# Reading a nanobody's grip on a phage-baseplate-like protein

## The surface under the binder

The surface in question is mostly one strand of the target, flanked by loops. It offers aromatic and greasy side chains, open backbone, and a few acidic residues. The target is a Cyanophage baseplate Pam3 plug gp18 domain-containing protein from Secundilactobacillus, possibly only one domain of it. The binder is a nanobody, numbered sequentially along its chain. All structures and effects here are computed by a structure prediction model, and no experiment has confirmed them.

Target sequence: MAQYDTIPCDPNQLPYEYTIIFDGKAYTLGFQYNEFSDQITVSISDDDGLIAREPLVLKQPIFQAVHYKDRLPLIELMPIDESGNEIEVNIDNLNLTVEIADTSTDLTDVGDDDG

Starting binder sequence: QVQLQESGGGLVQAGGSLTLSCAVSGLTSSINVMGWFRQAPGKEREFVAAIILVNGKTYYTDSVKGRFTISRDNAKNTVFLQMNSLKPEDTAVYYCAAAKYLKRRGDQYNLPADYWGQGTQVTVSS

Modelled complex:
């Protein structure tokens, strides 16, 4: 059984946005490709505008840098590679060997129920 | 388990109106968006309208803007599609759908739906 839900990010469809709901509030999660840095970036916004934009870095949780506490929900997303062979996130491996995992459940109190 | 059941379809003259209903049960906290799709004979299923459950914001495909209205009741058990000024081109099977996200690319909306209803036929005669 998969440990985490994943968020699809098809690199052939970039750029695009999802409206995501967390803790009763709507956010816009946007994905873009930056040709100059050769990075896929993700942004999160609310009705007041952009909150954060970060590159997708393998095994590095995003949106964990210090932001004002009242703007971000308790959410954690992390690019992971189940194969163990990838060294980076790029347009060739995203949504194939590298997936964006929703690891937010690791941020809550220790609970053993995964119903 | 999420279950969706459409009703309200039928035959109507061009220029007429119909209201479709989608009875919703078993919503989980991960379902955030409800919407309507339609499929005409020989065509791909296409997005019609969506509503964000938490804030009530609505979205429409261009061909129905100003004519169709998506809404839901306060008890959150029913989603509606009010269809006015119907045209023969609106003839299709209409499907209710539920999803985690509303996806947007430019001006195009899609609902990567996890759950679908059975569909209800709408036929608009000229």
């Amino acid at each position: 059984m998969a440990q985490y839900d994943t968020i699809p990010c098809d690199p052939n469809q970039l750029p695009y946005e999802y409206t995501i709901i967390f803790d009763g509030k709507a956010y816009t999660l946007g994905f873009q490709y930056n040709e100059f840095s050769d990075q896929i970036t993700v942004s999160i916004s609310d009705d007041d505008g952009l909150i954060a934009r970060e590159p997708l870095v393998l095994k590095q949780p995003i949106f964990q840098a210090v932001h004002y506490k009242d703007r971000l929900p308790l959410i954690e997303l992390m690019p992971i590679d189940e194969s163990g062979n990838e060294i980076e996130v790029n347009i060739d491996n995203l949504n194939l060997t590298v997936e964006i995992a929703d690891t937010s459940t690791d941020l809550t109190d220790v609970g053993d129920d995964d119903g | 388990q999420v279950q969706l059941q459409e009703s309200g379809g039928g035959l109507v003259q061009a220029g007429g109106s119909l209201t479709l209903s989608c009875a919703v049960s078993g919503l989980t906290s991960s379902i955030n968006v409800m919407g309507w799709f339609r499929q005409a004979p020989g065509k791909e299923r296409e997005f019609v309208a969506a509503i964000i459950l938490v804030n009530g914001k609505t979205y429409y495909t261009d061909s129905v803007k100003g004519r169709f209205t998506i809404s839901r009741d306060n008890a959150k058990n029913t989603v509606f599609l009010q269809m006015n000024s119907l045209k023969p081109e609106d003839t299709a099977v209409y499907y209710c759908a539920a999803a985690k996200y509303l996806k947007r690319r430019g001006d195009q909306y899609n609902l990567p739906a996890d759950y679908w209803g059975q569909g209800t036929q709408v036929t608009v005669s000229s």

On the target, the strand runs through Y16, E17, Y18, T19, I20 and I21. The binder's CDR3 lies along it: Y101 covers Y18 and I20, K103 reaches Q13, Y16 and Y18, and R104 forms a salt bridge with E17. The backbones of L102 and R104 hydrogen-bond to those of T19 and E17. CDR2 sits toward I21 and G24, with K57 paired to D47, and CDR1 adds N32 on I21.

Each round changes the current lead, which at first is the starting design.

## CDR2 beside I21 and G24

Round 1. V54, in CDR2, nestles against the target's I21 and G24. Could you say whether after V54H the binder attaches to the target better than before?

Prediction: No, it attaches less well, and the lead stands. The model gives no trustworthy placement for H54. A likely reason is that histidine is bulkier and more polar than the valine that suited this greasy spot.

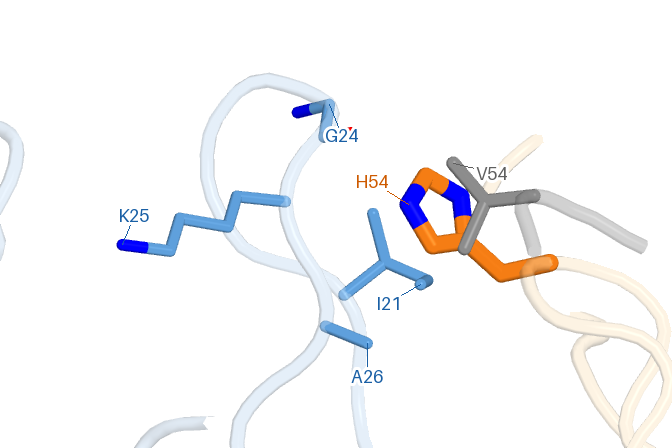
Close-up of V54H, with the old side chain gray, the new one orange, and the target's I21, G24, K25 and A26 blue. In every panel, a dashed line is a polar contact in that particular model; the text goes by what most predictions agree on, which may be fewer bonds.

Round 2. The same valine, with the same two neighbors, now becomes threonine. Is V54T harmful or helpful to the complex with the target?

Prediction: Harmful; the lead is unchanged. T54 has no reliable modelled position. Threonine is close to valine in size, so the added hydroxyl, a polar group facing I21, is the likelier problem.

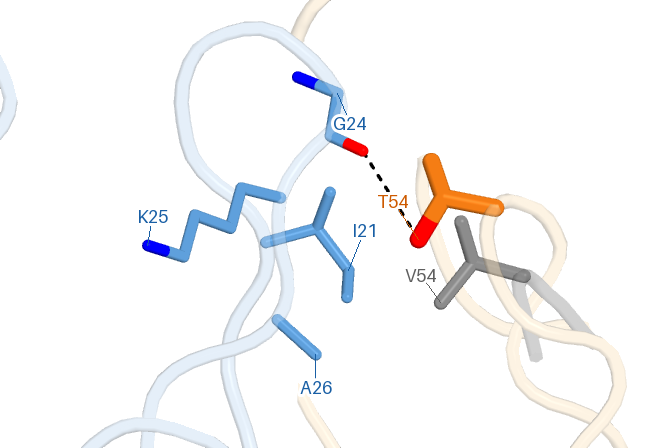
Close-up of V54T beside the target's I21, G24, K25 and A26.

Round 3. Two CDR2 swaps arrive together: V54L, at the residue against I21 and G24, and K57Y, at the lysine in a salt bridge with the target's D47. Which better describes the variant: a stronger binder than the current lead, or a weaker one?

Prediction: A weaker one, so neither swap is kept. Neither new side chain is placed with confidence. Tyrosine carries no positive charge to pair with D47, which may explain part of the loss, but the round cannot divide the blame.

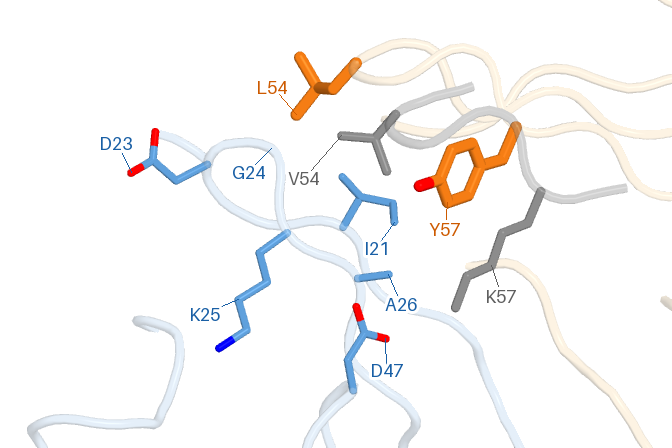
Close-up of V54L and K57Y with the target's I21, D23, G24, K25, A26 and D47.

Round 4. I52T replaces a CDR2 isoleucine that rests on T19; R105W replaces a CDR3 arginine that lies on Q13 and Y16 and hydrogen-bonds to Q13's backbone. Rate I52T with R105W: helps, hurts, or neutral?

Prediction: Hurts, and the lead stays put. The model is unsure of both new residues. Threonine is less greasy than isoleucine, and tryptophan cannot copy arginine's charge or flexibility; either could matter, and nothing here separates them.

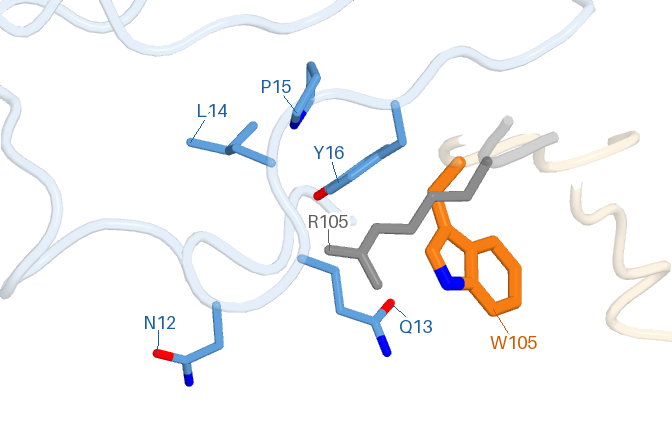
Close-up of R105W with the target's N12, Q13, L14, P15 and Y16.

## CDR3 along the strand from Y16 to I20

Round 5. Y101, in CDR3, lays its ring over the target's Y18 and I20. After Y101D, does the binder attach better than before?

Prediction: No, less well; tyrosine remains in the lead. D101 finds no dependable position. Aspartate is small and charged, a probable mismatch for an aromatic and greasy patch.

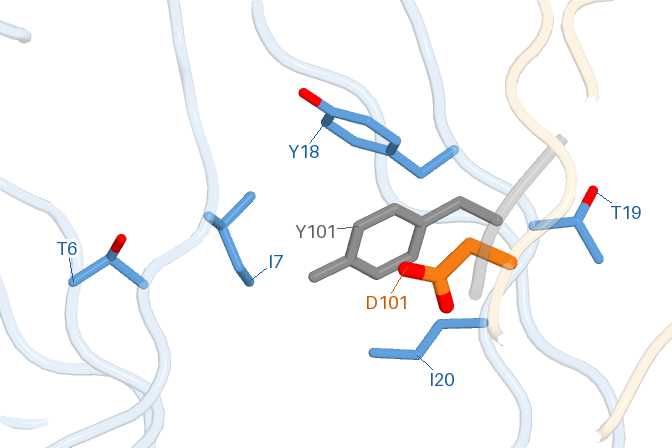
Close-up of Y101D with the target's T6, I7, Y18, T19 and I20.

Round 6. K103 hydrogen-bonds to Q13 and stretches over Y16 and Y18. Is K103P harmful or helpful to the complex?

Prediction: Harmful, and the lysine stays. No confident contacts emerge for P103. Proline's short, rigid side chain cannot hydrogen-bond as lysine's does, which plausibly accounts for the loss.

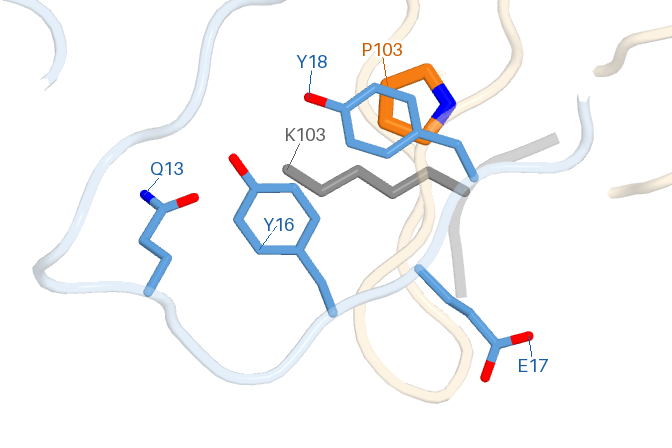
Close-up of K103P with the target's Q13, Y16, E17 and Y18.

Round 7. Y101F and K103F come as a pair. The old Y101 covers Y18 and I20; the old K103 touches Y16 and Y18 and hydrogen-bonds to Q13. Which describes the variant: a stronger binder than the current lead, or a weaker one?

Prediction: A stronger one, and both swaps enter the lead. F101 and F103 keep their neighbors on the strand and both now reach P8 as well, though the Q13 hydrogen bond goes. Two greasy rings probably suit this patch, but the pair leaves open which swap matters more.

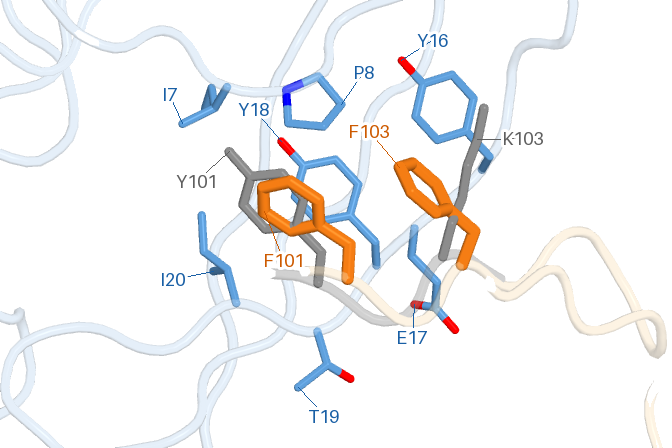
Close-up of Y101F and K103F with the target's I7, P8, Y16, E17, Y18, T19 and I20.

Round 8. L102Y changes a residue whose backbone hydrogen-bonds to that of T19. R105H changes the arginine on Q13 and Y16, which also hydrogen-bonds to Q13's backbone. Rate the pair: helps, hurts, or neutral?

Prediction: Hurts, by a large margin; the lead is kept. Neither residue is confidently placed. Histidine is shorter than arginine and may not reach as far, but the contacts cannot say which swap does the damage.

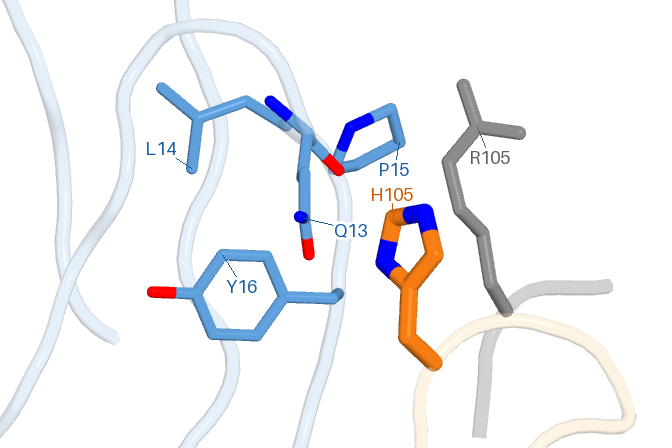
Close-up of R105H with the target's Q13, L14, P15 and Y16.

Round 9. The same R105, with the same contacts, is now swapped alone. After R105Q, does the binder attach better than before?

Prediction: Yes, it attaches better, and Q105 joins the lead. Glutamine keeps the hydrogen bond to Q13's backbone and the contact with Q13, while Y16 drops off the list. Shedding a positive charge that had no salt bridge here may be the benefit.

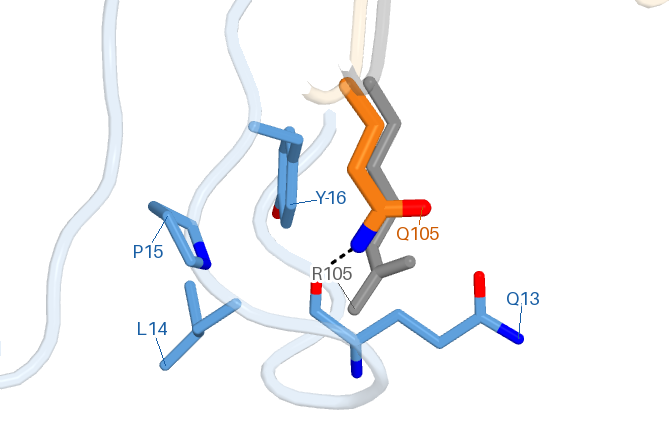
Close-up of R105Q with the target's Q13, L14, P15 and Y16.

Round 10. F101 of the current lead covers P8, Y18 and I20, and F101Y restores the starting residue there. Is it harmful or helpful?

Prediction: Helpful, so tyrosine returns to the lead. It touches the same three target residues, so the contacts do not explain the gain; the hydroxyl, the only difference, may suit its surroundings. The result also hints that K103F, not Y101F, carried round 7.

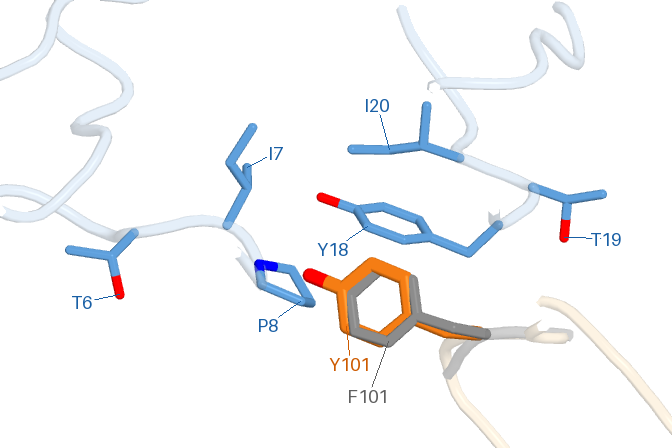
Close-up of F101Y with the target's T6, I7, P8, Y18, T19 and I20.

Round 11. F103 lies against P8, Y16 and Y18. Which describes F103L: a stronger binder than the current lead, or a weaker one?

Prediction: A weaker one, by a wide margin; phenylalanine stays. L103 still meets Y16 and Y18 but loses P8, and a new hydrogen bond from Q105 to Q13 does not make up for it. Leucine is greasy too, so the missing aromatic ring is the likely cause.

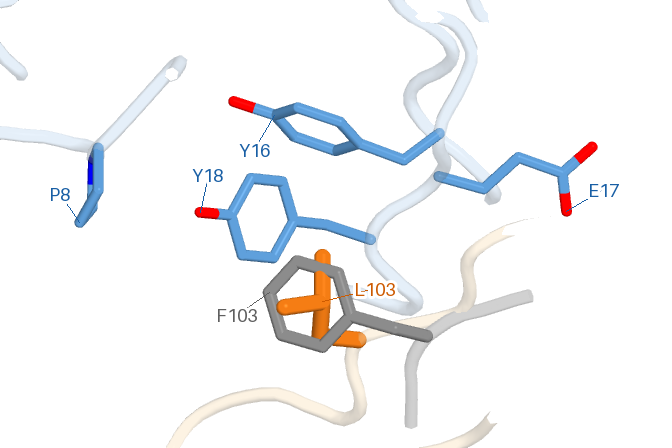
Close-up of F103L with the target's P8, Y16, E17 and Y18.

## CDR2 and position 105 of CDR3

Round 12. In the current lead, V54 sits on G24 and A26. Rate V54F: helps, hurts, or neutral?

Prediction: Hurts badly, and valine stays. F54 has no believable resting place in the model. Its ring is much larger than valine and is probably too big for this spot.

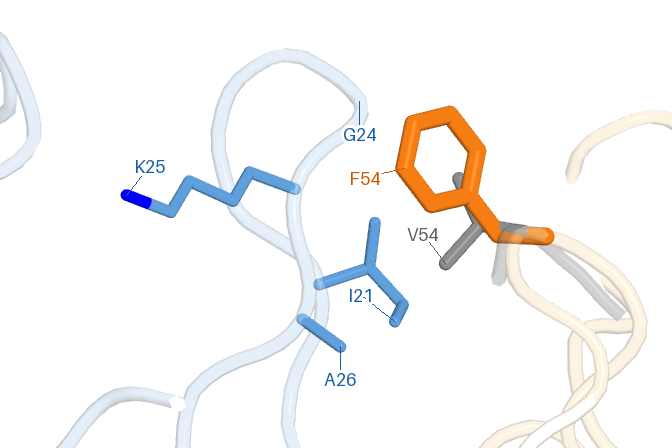
Close-up of V54F, laid onto the earlier design's pose, with the target's I21, G24, K25 and A26.

Round 13. N55D alters a CDR2 residue that only grazes A26. Q105Y alters the CDR3 glutamine that touches Q13 and Y16 and hydrogen-bonds to Q13's backbone. With both in place, does the binder attach better than before?

Prediction: Yes, better, and both swaps are carried forward. D55 still only grazes A26. Y105 stays on Q13 and Y16 without the hydrogen bond; its ring beside Y16 may compensate, though the credit cannot be split between the two swaps.

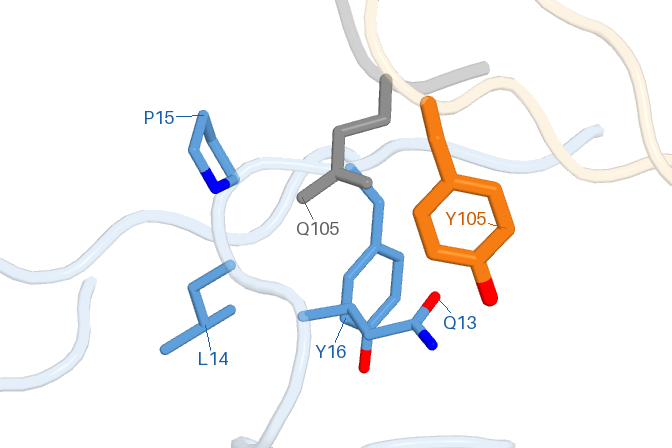
Close-up of Q105Y with the target's Q13, L14, P15 and Y16.

## CDR1 and the middle of CDR3

Round 14. N32, in CDR1, rests on I21. Is N32W harmful or helpful?

Prediction: Neither; it is roughly neutral, and asparagine remains in the lead. W32 covers I20 as well as I21, yet the added greasy contact brings no predicted gain, and the contacts do not show why.

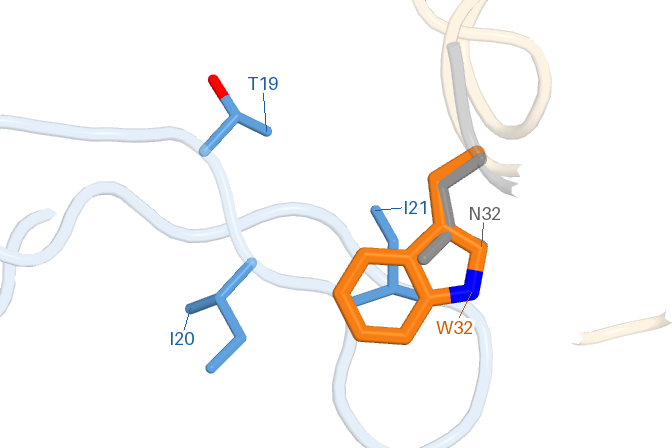
Close-up of N32W with the target's T19, I20 and I21.

Round 15. L102's backbone hydrogen-bonds to that of T19. Which describes L102N: a stronger binder than the current lead, or a weaker one?

Prediction: A much weaker one, and leucine stays. N102 has no confident placement. The recorded bond involves only backbone, so it does not explain why the side chain matters; perhaps polar asparagine unsettles the loop.

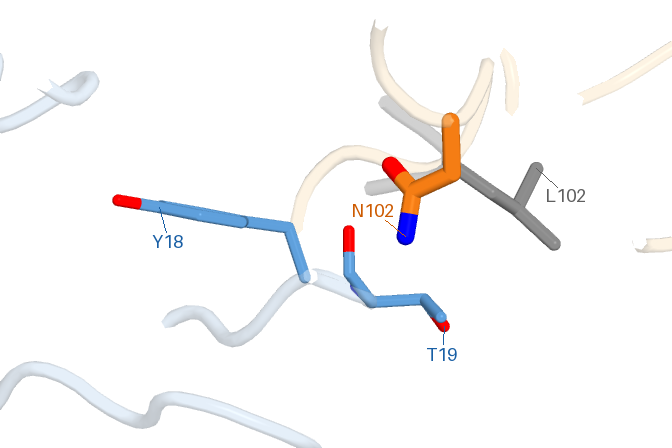
Close-up of L102N, laid onto the earlier design's pose, with the target's Y18 and T19.

## The design that stands

The overall best is the lead from round 13. It differs from the start by N55D, K103F and R105Y, and is predicted to bind far better.

Final binder sequence: QVQLQESGGGLVQAGGSLTLSCAVSGLTSSINVMGWFRQAPGKEREFVAAIILVDGKTYYTDSVKGRFTISRDNAKNTVFLQMNSLKPEDTAVYYCAAAKYLFRYGDQYNLPADYWGQGTQVTVSS

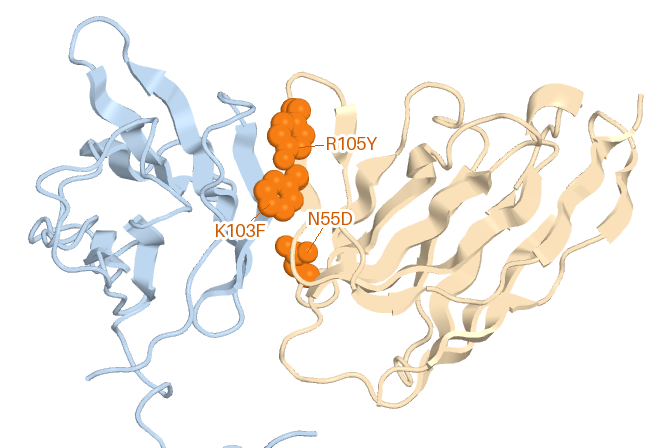
The whole final complex, with the target pale blue, the binder pale orange, and the side chains that differ from the start shown as orange spheres.

## What this target wants from a binder

The predictions favor a CDR3 that lies along the Y16 to I20 strand and presents aromatic rings. Position 103 wants phenylalanine, over P8, Y16 and Y18: leucine and proline both lose there, each against the lead of its time. Position 101 wants tyrosine, over P8, Y18 and I20; phenylalanine is a workable second, and aspartate is best avoided. Position 102 favors leucine, since asparagine alone is costly and tyrosine fails in company.

At 105, glutamine beats arginine outright. Tyrosine follows it in a winning pair, so its own share is unsettled, as is that of aspartate at 55. Tryptophan and histidine at 105 appear only in losing pairs.

In CDR2, position 54 wants valine, small and greasy: histidine, threonine and phenylalanine each lose alone, and leucine loses alongside K57Y. Keeping K57 opposite D47 and I52 on T19 looks prudent, though neither was tested alone. R104, paired with E17, was never changed, and its salt bridge is a sensible one to keep. Position 32 seems tolerant, at least of tryptophan.

What to avoid, then, is polarity or bulk at 54, a charge at 101, and the loss of the ring at 103.